At the heart of this site is a glutamate, sitting where a helix gives way to a proline-rich loop. It offers a negative charge on a surface that is otherwise largely greasy, though an arginine and an aspartate lie close by. The target is a bacterial antibiotic biosynthesis monooxygenase, and the binder is a nanobody.

Target sequence: MLDDSTIVVIRYTALPDRVEEATAALAELIAIVVREEEDCIGITMHAALDDPAQILLWEEWTSREAYQGPHMQTPHLRAFIDRAAERFAGPPEITFWARTAEAMPE

Starting nanobody sequence: EVQLVESGGGLVQTGDSLRLSCAASGSISSNYVVAWFRQAPGKQRELVARVTSDGDTYYADFAKVRFTISRDTAKQTVYLQMSSLRPEDTAVYYCAVFGFDGAYWGQGTQVTVSS

The predicted pose of the binder on its target:
């Protein structure tokens, strides 16, 4: 039986003239989240190979409730949200997943 | 849960004014940002203006002089007052809420400005 962690998949679309700024703002945010929030196990950030304005975050959290509760009340996330419309072409798509299998090389 | 309904679009002439409304059901007073975006045919979506829960405003350069965003917290409604409209303002206008509990978009309202 795999662990009880929650995977949060987040998709952003940066404004076309703000891709570097949006990417830098997200990189700064996720560094703060991983450093300051004990319930965040890790985050990887990705750009679509064919369109660098399409950004995907793969996040692992101890629980869905940790993401949706205390994380949502942090001053760093609030500060990011206040400026998000200036950098992104809309709010992100957020979905929640359970890890059900894992295969790793020996 | 928040549902957004835009209204106030239509066909107008160059130089006219329009007031767009974005009404929300549910609570948006918990430090959400409300933004207006627009998308013309064949073009990418662009920010028009946004307002924070504290009332702080930001405008795209094309909107700074001619458009005013405002919010009526008691009615949970955000407005976009557009004046001196031009044919290049023709687009579908969308409101969006940037918040913690998900992404919310309205269905959009068409603004068409004839010469």
């Amino acid at each position: 039986m795999l662990d009880d962690s929650t995977i949060v998949v987040i998709r952003y679309t940066a404004l076309p003239d703000r891709v570097e700024e949006a990417t830098a703002a997200l990189a700064e945010l996720i560094a703060i989240v991983v450093r300051e929030e004990e319930d965040c196990i890790g985050i990887t950030m990705h750009a679509a190979l064919d369109d660098p304005a399409q950004i995907l975050l793969w996040e692992e959290w101890t629980s869905r409730e940790a993401y949706q509760g205390p994380h949502m009340q942090t001053p760093h996330l609030r500060a990011f949200i206040d400026r998000a419309a200036e950098r992104f072409a809309g709010p992100p798509e957020i979905t929640f997943w359970a890890r059900t299998a894992e295969a790793m090389p020996e | 849960e928040v549902q957004l309904v835009e209204s106030g679009g239509g066909l107008v002439q160059t130089g006219d004014s329009l007031r767009l409304s974005c009404a929300a059901s549910g609570s948006i007073s918990s430090n959400y940002v409300v933004a207006w975006f627009r998308q013309a045919p064949g073009k990418q979506r662009e920010l028009v203006a946004r307002v924070t829960s504290d009332g702080d405003t930001y405008y795209a350069d094309f909107a700074k002089v001619r458009f005013t965003i405002s919010r009526d917290t008691a009615k949970q409604t955000v407005y976009l007052q557009m004046s001196s409209l031009r044919p290049e303002d023709t687009a579908v206008y969308y409101c969006a809420v940037f918040g913690f509990d998900g992404a919310y978009w309205g269905q959009g309202t068409q603004v068409t400005v004839s010469s």

The glutamate is Glu86 of the target, and in the starting model the binder's Arg50 forms a salt bridge with it. Binder residues Phe98, Ala103 and Trp105 cover the target's loop around Pro91, while Asn31, Val33 and Phe100 lie along the helix from Met72 to Asp82. Everything here, structures and outcomes alike, is computed by modelling the complex and judging its interface; nothing was measured. Each candidate modifies the running best, which begins as the starting design.

## Candidate 1: A103L

The A103L change is predicted to hurt binding. Position 103 is in CDR3, where the binder's alanine rests against the target's Pro91. Leucine reaches both Pro91 and Pro92, but elsewhere the binder's Phe100 loses its contact with Leu77. A plausible reason is that the larger side chain crowds the loop. The starting design remains the running best.

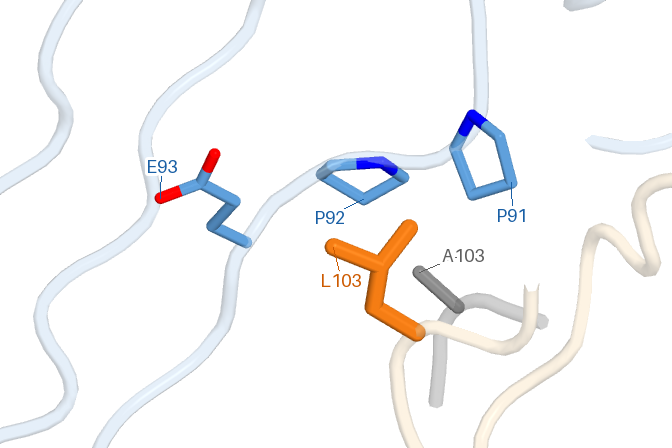
Close-up of A103L near the target's Pro91, Pro92 and Glu93, with the old side chain in gray, the new one in orange and target residues in blue. Only one of the repeated predictions is pictured each time, with dashes for its possible hydrogen bonds; a bond that most other predictions lack is treated as absent in the text.

## Candidate 2: G99A/F100P

G99A/F100P likely leaves complex formation about where it was. Both positions are in CDR3. Residue 99 only grazes the target's Ile81, before and after. Phe100 touches Met72, Leu77, Arg78 and Ile81; proline keeps just Met72 and Ile81. The smaller side chain covers less surface, yet the prediction shows no clear cost. The running best is unchanged.

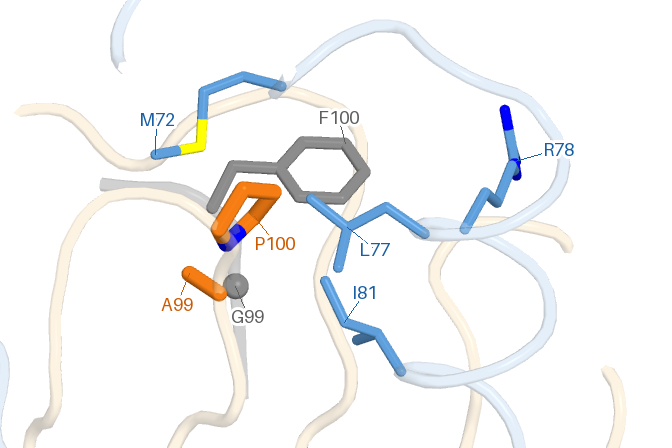
Close-up of G99A/F100P with the target's Met72, Leu77, Arg78 and Ile81.

## Candidate 3: F100P

For the F100P variant, the predicted binding affinity declines. This is the previous proline without its alanine neighbor, and it again gives up Leu77 and Arg78 while holding Met72 and Ile81. Losing a large aromatic surface may explain the drop. Since the pair broke even, G99A seems to offset the cost in this setting, though the contacts don't show how. The starting design stays in place.

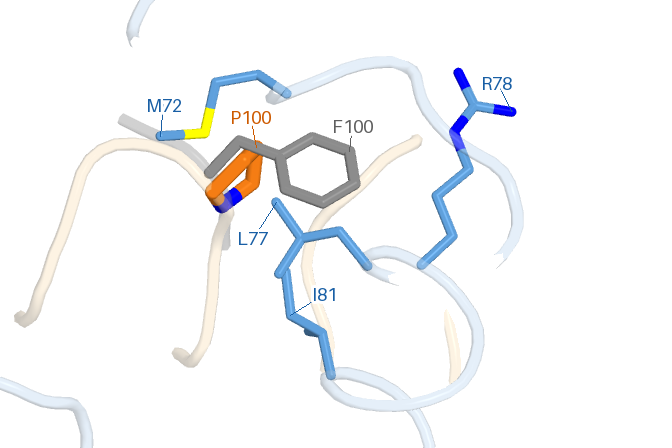
Close-up of F100P with the target's Met72, Leu77, Arg78 and Ile81.

## Candidate 4: R50K/Y58A

The interface with the target after R50K/Y58A is plausibly far less stable, according to the model. Both residues are in CDR2. Arg50 pairs with Glu86 and touches Ala85, despite having the like-charged Arg83 nearby; Tyr58 also lies against Glu86. The new complex isn't modelled confidently enough to read its contacts. Weaker hold on Glu86 is a reasonable suspicion, but the two swaps can't be separated. The running best stands.

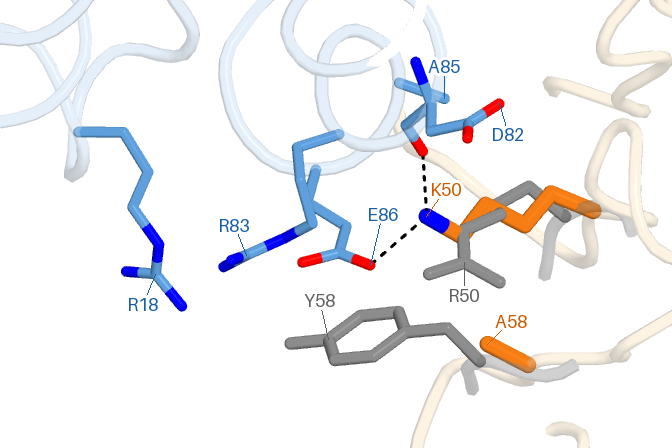
Close-up of R50K/Y58A with the target's Arg18, Asp82, Arg83, Ala85 and Glu86.

## Candidate 5: N31L/R50K

As a variant of the running best, N31L/R50K is predicted to be a much weaker binder of the target. Asn31, in CDR1, hydrogen-bonds to the target's Arg78, something leucine's side chain cannot do. Arg50 is again replaced by lysine, which keeps the positive charge. Once more the model gives no trustworthy placement, so the new contacts are unknown and the blame can't be divided. The starting design is kept.

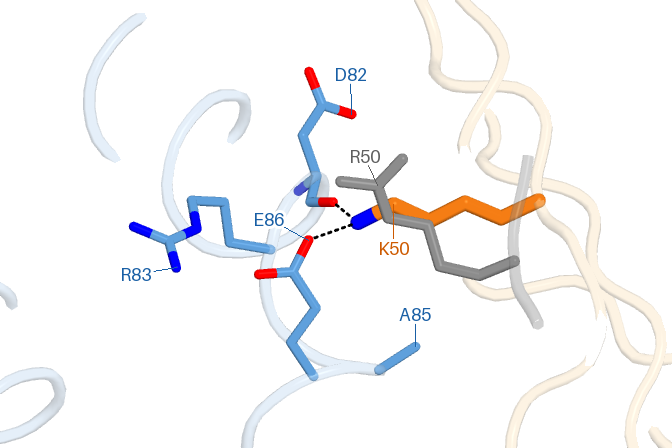
Close-up of R50K with the target's Asp82, Arg83, Ala85 and Glu86.

## Candidate 6: V33T

Swap in V33T and the binder is predicted to end up binding much like the running best. Val33, in CDR1, makes a greasy contact with the target's Ile81. Threonine, similar in size but polar, gives that up for a hydrogen bond to Asp82, and Phe100 loses Leu77. The new bond may roughly pay for what is lost. The running best does not change.

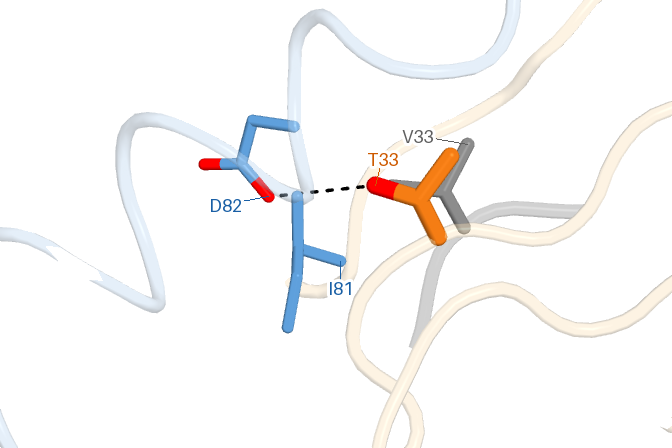
Close-up of V33T with the target's Ile81 and Asp82.

## Candidate 7: G99L/F100R

The G99L/F100R change is predicted to hurt binding. In CDR3, Leu99 now lightly touches Pro92 instead of Ile81. Arg100 gains a salt bridge with the target's Glu59 and hydrogen bonds to Tyr67, one of them from its own backbone. It keeps Met72 and Leu77 but leaves Arg78 and Ile81. Trading an aromatic ring for a charge may cost more greasy contact than the new polar bonds return, though Leu99 could contribute. The starting design holds.

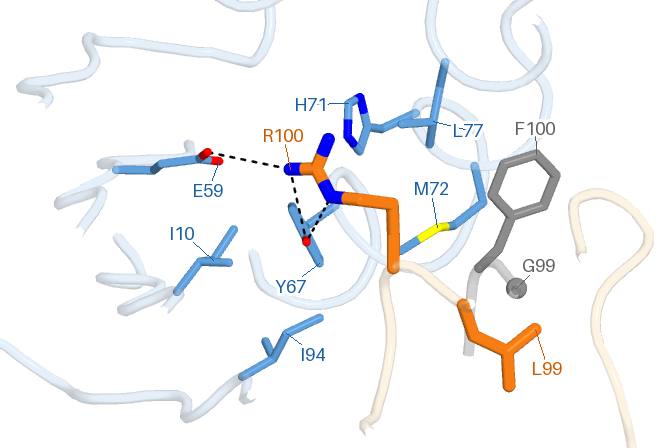
Close-up of G99L/F100R with target residues including Glu59, Tyr67, Met72 and Leu77.

## Candidate 8: N31D/F98Y

N31D/F98Y likely disfavors complex formation. In CDR1, Asp31 replaces a hydrogen bond to the target's Arg78 with a salt bridge, a sensible pairing of charges. In CDR3, Tyr98 touches the same residues as Phe98 did: Ala84, Ala85, Gly90 and Pro91. Meanwhile Phe100 loses Leu77 and Ile81, which may account for some of the decline. Which swap is responsible remains open, and the running best is retained.

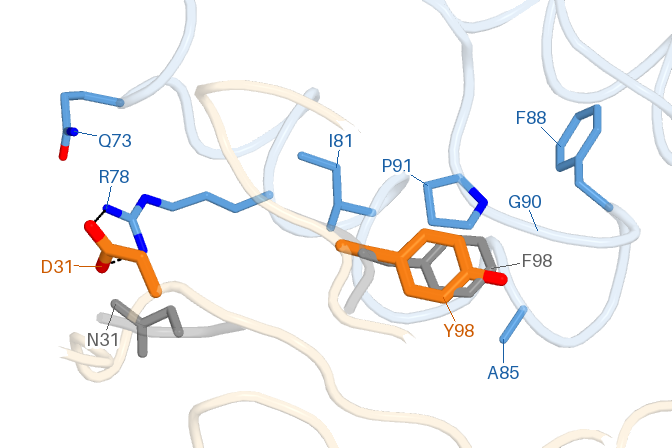
Close-up of N31D/F98Y with target residues including Arg78, Ala85, Gly90 and Pro91.

## Candidate 9: A103G

For the A103G variant, the predicted binding affinity improves by a wide margin. Gly103 has only slight contact with Pro91 and Pro92, and the binder's Ala96 lets go of Pro91. The framework residue Phe37, however, gains Leu15 and Phe88 while losing Gly90. Removing even a small side chain may let the surfaces settle together better. This design becomes the running best, so Gly103 is carried forward.

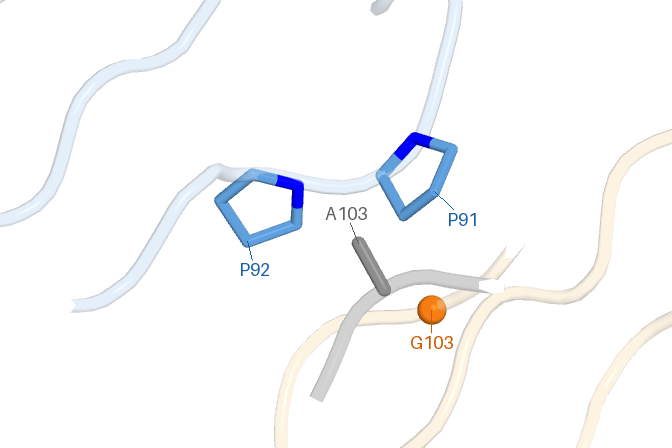
Close-up of A103G with the target's Pro91 and Pro92.

## Candidate 10: G99L/G102Q

The interface with the target after G99L/G102Q is plausibly less stable, the model suggests. Both are CDR3 glycines. Leu99 still only brushes Ile81, and Gln102 keeps a light touch on Ile94 but leaves Pro91 and Pro92. Phe37 regains Gly90 and loses Leu15. A long polar side chain may suit this tight, greasy region poorly, but the pair doesn't isolate it. The A103G design is kept.

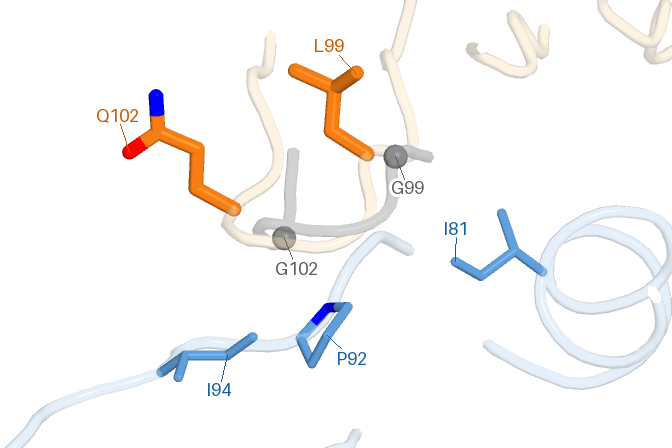
Close-up of G99L/G102Q with the target's Ile81, Pro92 and Ile94.

## Candidate 11: G103H

As a variant of the running best, G103H is predicted to be a weaker binder of the target. His103 settles against Ile94 instead of lightly touching Pro91 and Pro92, and Phe37 loses Leu15. As with leucine here, added bulk is the likely problem: one new contact doesn't make up for a disturbed fit. Gly103 stays.

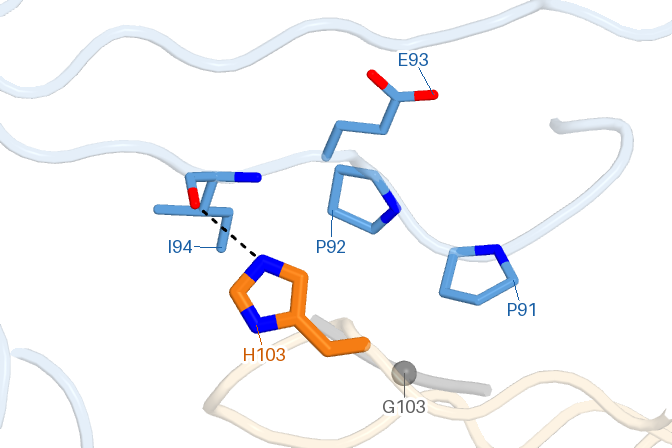
Close-up of G103H with the target's Pro91, Pro92, Glu93 and Ile94.

## Candidate 12: N31H

Swap in N31H and the binder is predicted to end up binding about as well as the running best. In CDR1, Asn31 hydrogen-bonds to Arg78 and lies against it. His31 keeps the close contact but exchanges that bond for one to Asp82. One polar partner replaces another, which may be why little changes. The running best keeps Asn31.

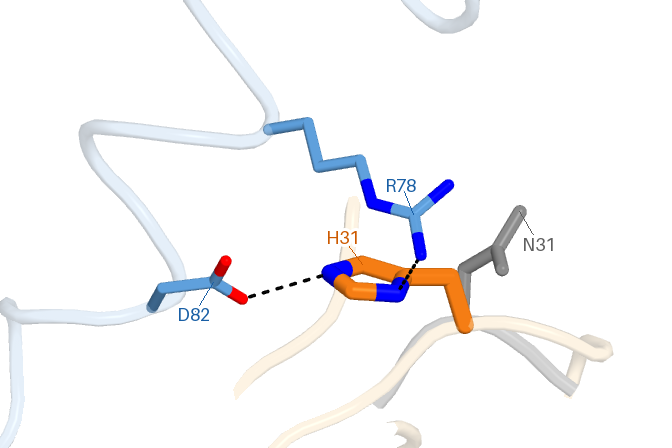
Close-up of N31H with the target's Arg78 and Asp82.

## Candidate 13: F98W

The F98W change is predicted to hurt binding. Both aromatic side chains, in CDR3, meet the same target residues: Ala84, Ala85, Gly90 and Pro91. The contacts therefore don't explain the loss. Tryptophan is larger, so a tighter squeeze is possible, but that is only a guess. Phe98 remains in the running best.

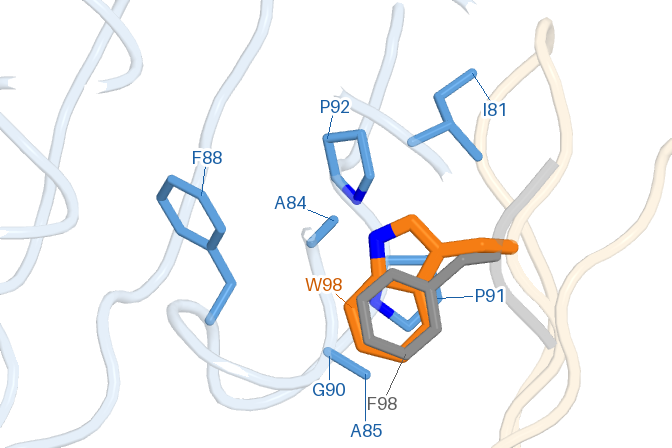
Close-up of F98W with target residues including Ala84, Ala85, Gly90 and Pro91.

## Candidate 14: N31H/F100P

N31H/F100P likely favors complex formation. His31 now hydrogen-bonds to both Asp82 and the backbone of Arg78. Pro100 gives up Leu77 and Arg78 but keeps Met72 and Ile81. The additional polar bond may help, yet histidine alone was neutral on this same background, and proline alone has been tried only on the starting design, where it did worse. The credit therefore belongs to the pair. Both swaps join Gly103 in the new running best.

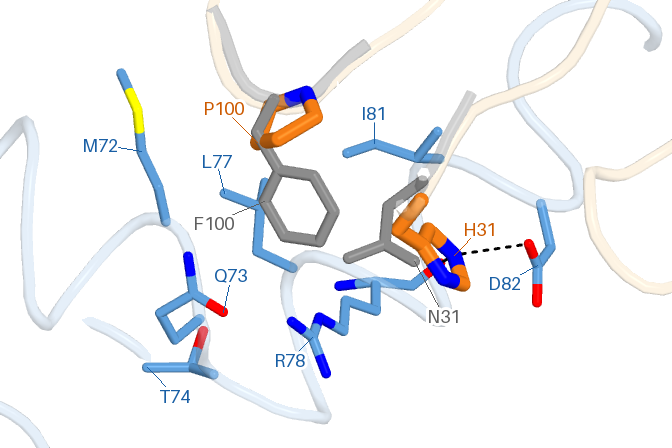
Close-up of N31H/F100P with target residues including Met72, Leu77, Arg78 and Asp82.

## Candidate 15: R50L/D101N

For the R50L/D101N variant, the predicted binding affinity declines sharply. Arg50 in CDR2 has a salt bridge with Glu86, a hydrogen bond to the backbone of Asp82 and contact with Ala85. Leu50 makes only faint contact with all three. In CDR3, residue 101 goes from firm contact with Met72 to a light touch on Met72 and Ile94. Leucine has no charge to offer Glu86, a likely cause, though D101N may add to the damage. The running best is unaltered.

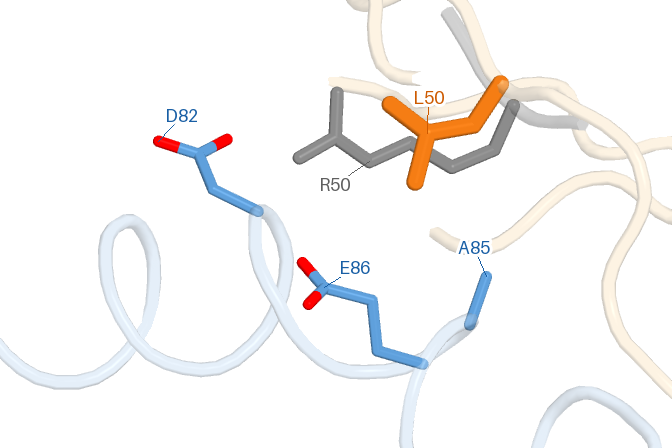
Close-up of R50L with the target's Asp82, Ala85 and Glu86.

## Candidate 16: G99L/D101E

The interface with the target after G99L/D101E is plausibly more stable, by the model's reckoning. Leu99 still just grazes Ile81, and Glu101 touches Met72 and Ile94 more lightly than Asp101 held Met72. Nearby, His31 gains Ile81, while Pro100 swaps Ile81 for Leu77. These small shifts don't clearly explain the gain, and the two swaps aren't separated. Both enter the running best.

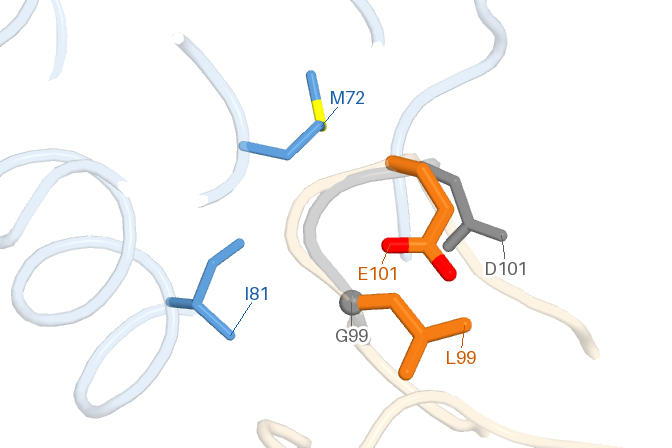
Close-up of G99L/D101E with the target's Met72 and Ile81.

## Candidate 17: V33E/P100I

As a variant of the running best, V33E/P100I is predicted to be a far weaker binder of the target. Val33 sits firmly against Ile81 and Asp82; Glu33 only skims them, along with Arg83 and Ala85. Ile100 adds Arg78 to Met72 and Leu77, but His31 loses its contacts with Arg78 and Ile81. Placing a negative charge beside Asp82 is a likely liability, although P100I may share the blame. The running best keeps Val33 and Pro100.

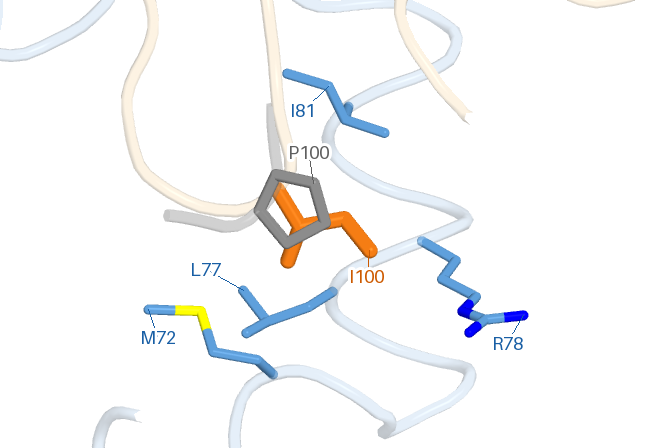
Close-up of P100I with the target's Met72, Leu77, Arg78 and Ile81.

## Candidate 18: Y58N

Swap in Y58N and the binder is predicted to end up binding much like the running best. Tyr58, in CDR2, lies against Glu86; the smaller Asn58 hydrogen-bonds to it instead. A polar bond probably makes up for the lost aromatic surface. Tyr58 stays in the running best.

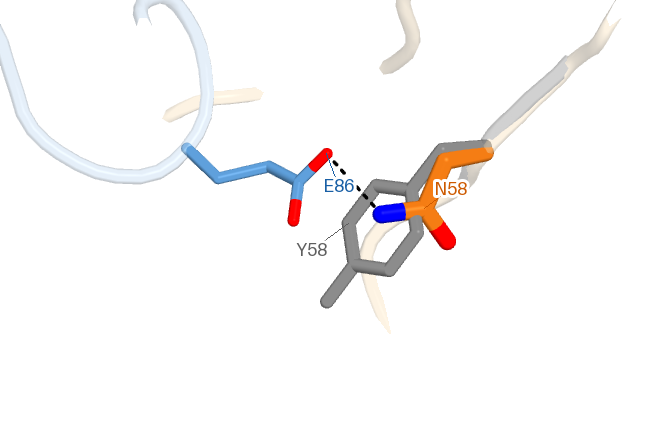
Close-up of Y58N with the target's Glu86.

## Candidate 19: V33L/E101P

The V33L/E101P change is predicted to hurt binding badly. Leu33 touches the same Ile81 and Asp82 as valine, and Pro101 even gains firm contact with Tyr67, Met72 and Ile94. The one listed loss is His31's contact with Ile81. That seems too little to explain so large a drop, and the pair hides which swap matters more. The running best is left as it was.

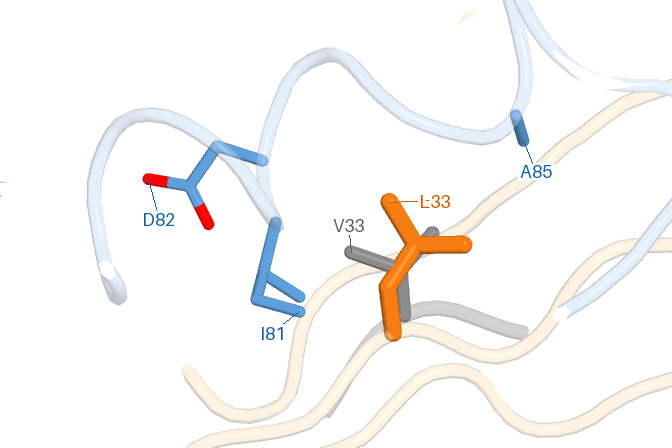
Close-up of V33L with the target's Ile81, Asp82 and Ala85.

## The overall best

The best design is candidate 16, which carries N31H/G99L/F100P/D101E/A103G relative to the start. It is predicted to be a far stronger binder than the starting design, with a confidently modelled interface.

Final nanobody sequence: EVQLVESGGGLVQTGDSLRLSCAASGSISSHYVVAWFRQAPGKQRELVARVTSDGDTYYADFAKVRFTISRDTAKQTVYLQMSSLRPEDTAVYYCAVFLPEGGYWGQGTQVTVSS

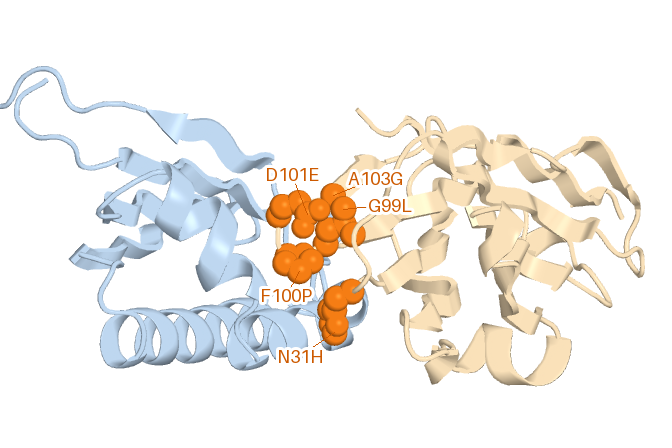
The whole final complex, with the target in pale blue, the binder in pale orange and the side chains that differ from the start as orange spheres.

## What this target wants from a binder

The predictions favor arginine at position 50, where it can pair with the target's Glu86. Every replacement did far worse, including lysine, though each arrived with a second swap. Position 58 also meets Glu86, and tyrosine and asparagine look interchangeable there.

Against the loop around Pro91, the clearest lesson is to stay small at position 103: glycine beats alanine, and leucine and histidine both do worse in their own settings. Phenylalanine is the favored aromatic at 98; tryptophan does worse, and tyrosine was tried only in a losing pair. Framework residues Phe37 and Trp105 help cover this region but were never varied.

Along the helix, position 31 suits a side chain that can hydrogen-bond near Arg78 and Asp82. Histidine matches asparagine alone and appears in the best design. Position 33 accepts valine or threonine, while glutamate and leucine appear only in pairs that fail badly; a negative charge near Asp82 is best avoided.

The tip of CDR3 depends on context. Proline at 100 costs binding alone in the starting design but belongs to a winning pair later. Leucine at 99 succeeds beside glutamate at 101 and fails with other partners. Swaps here are best judged together, not one by one.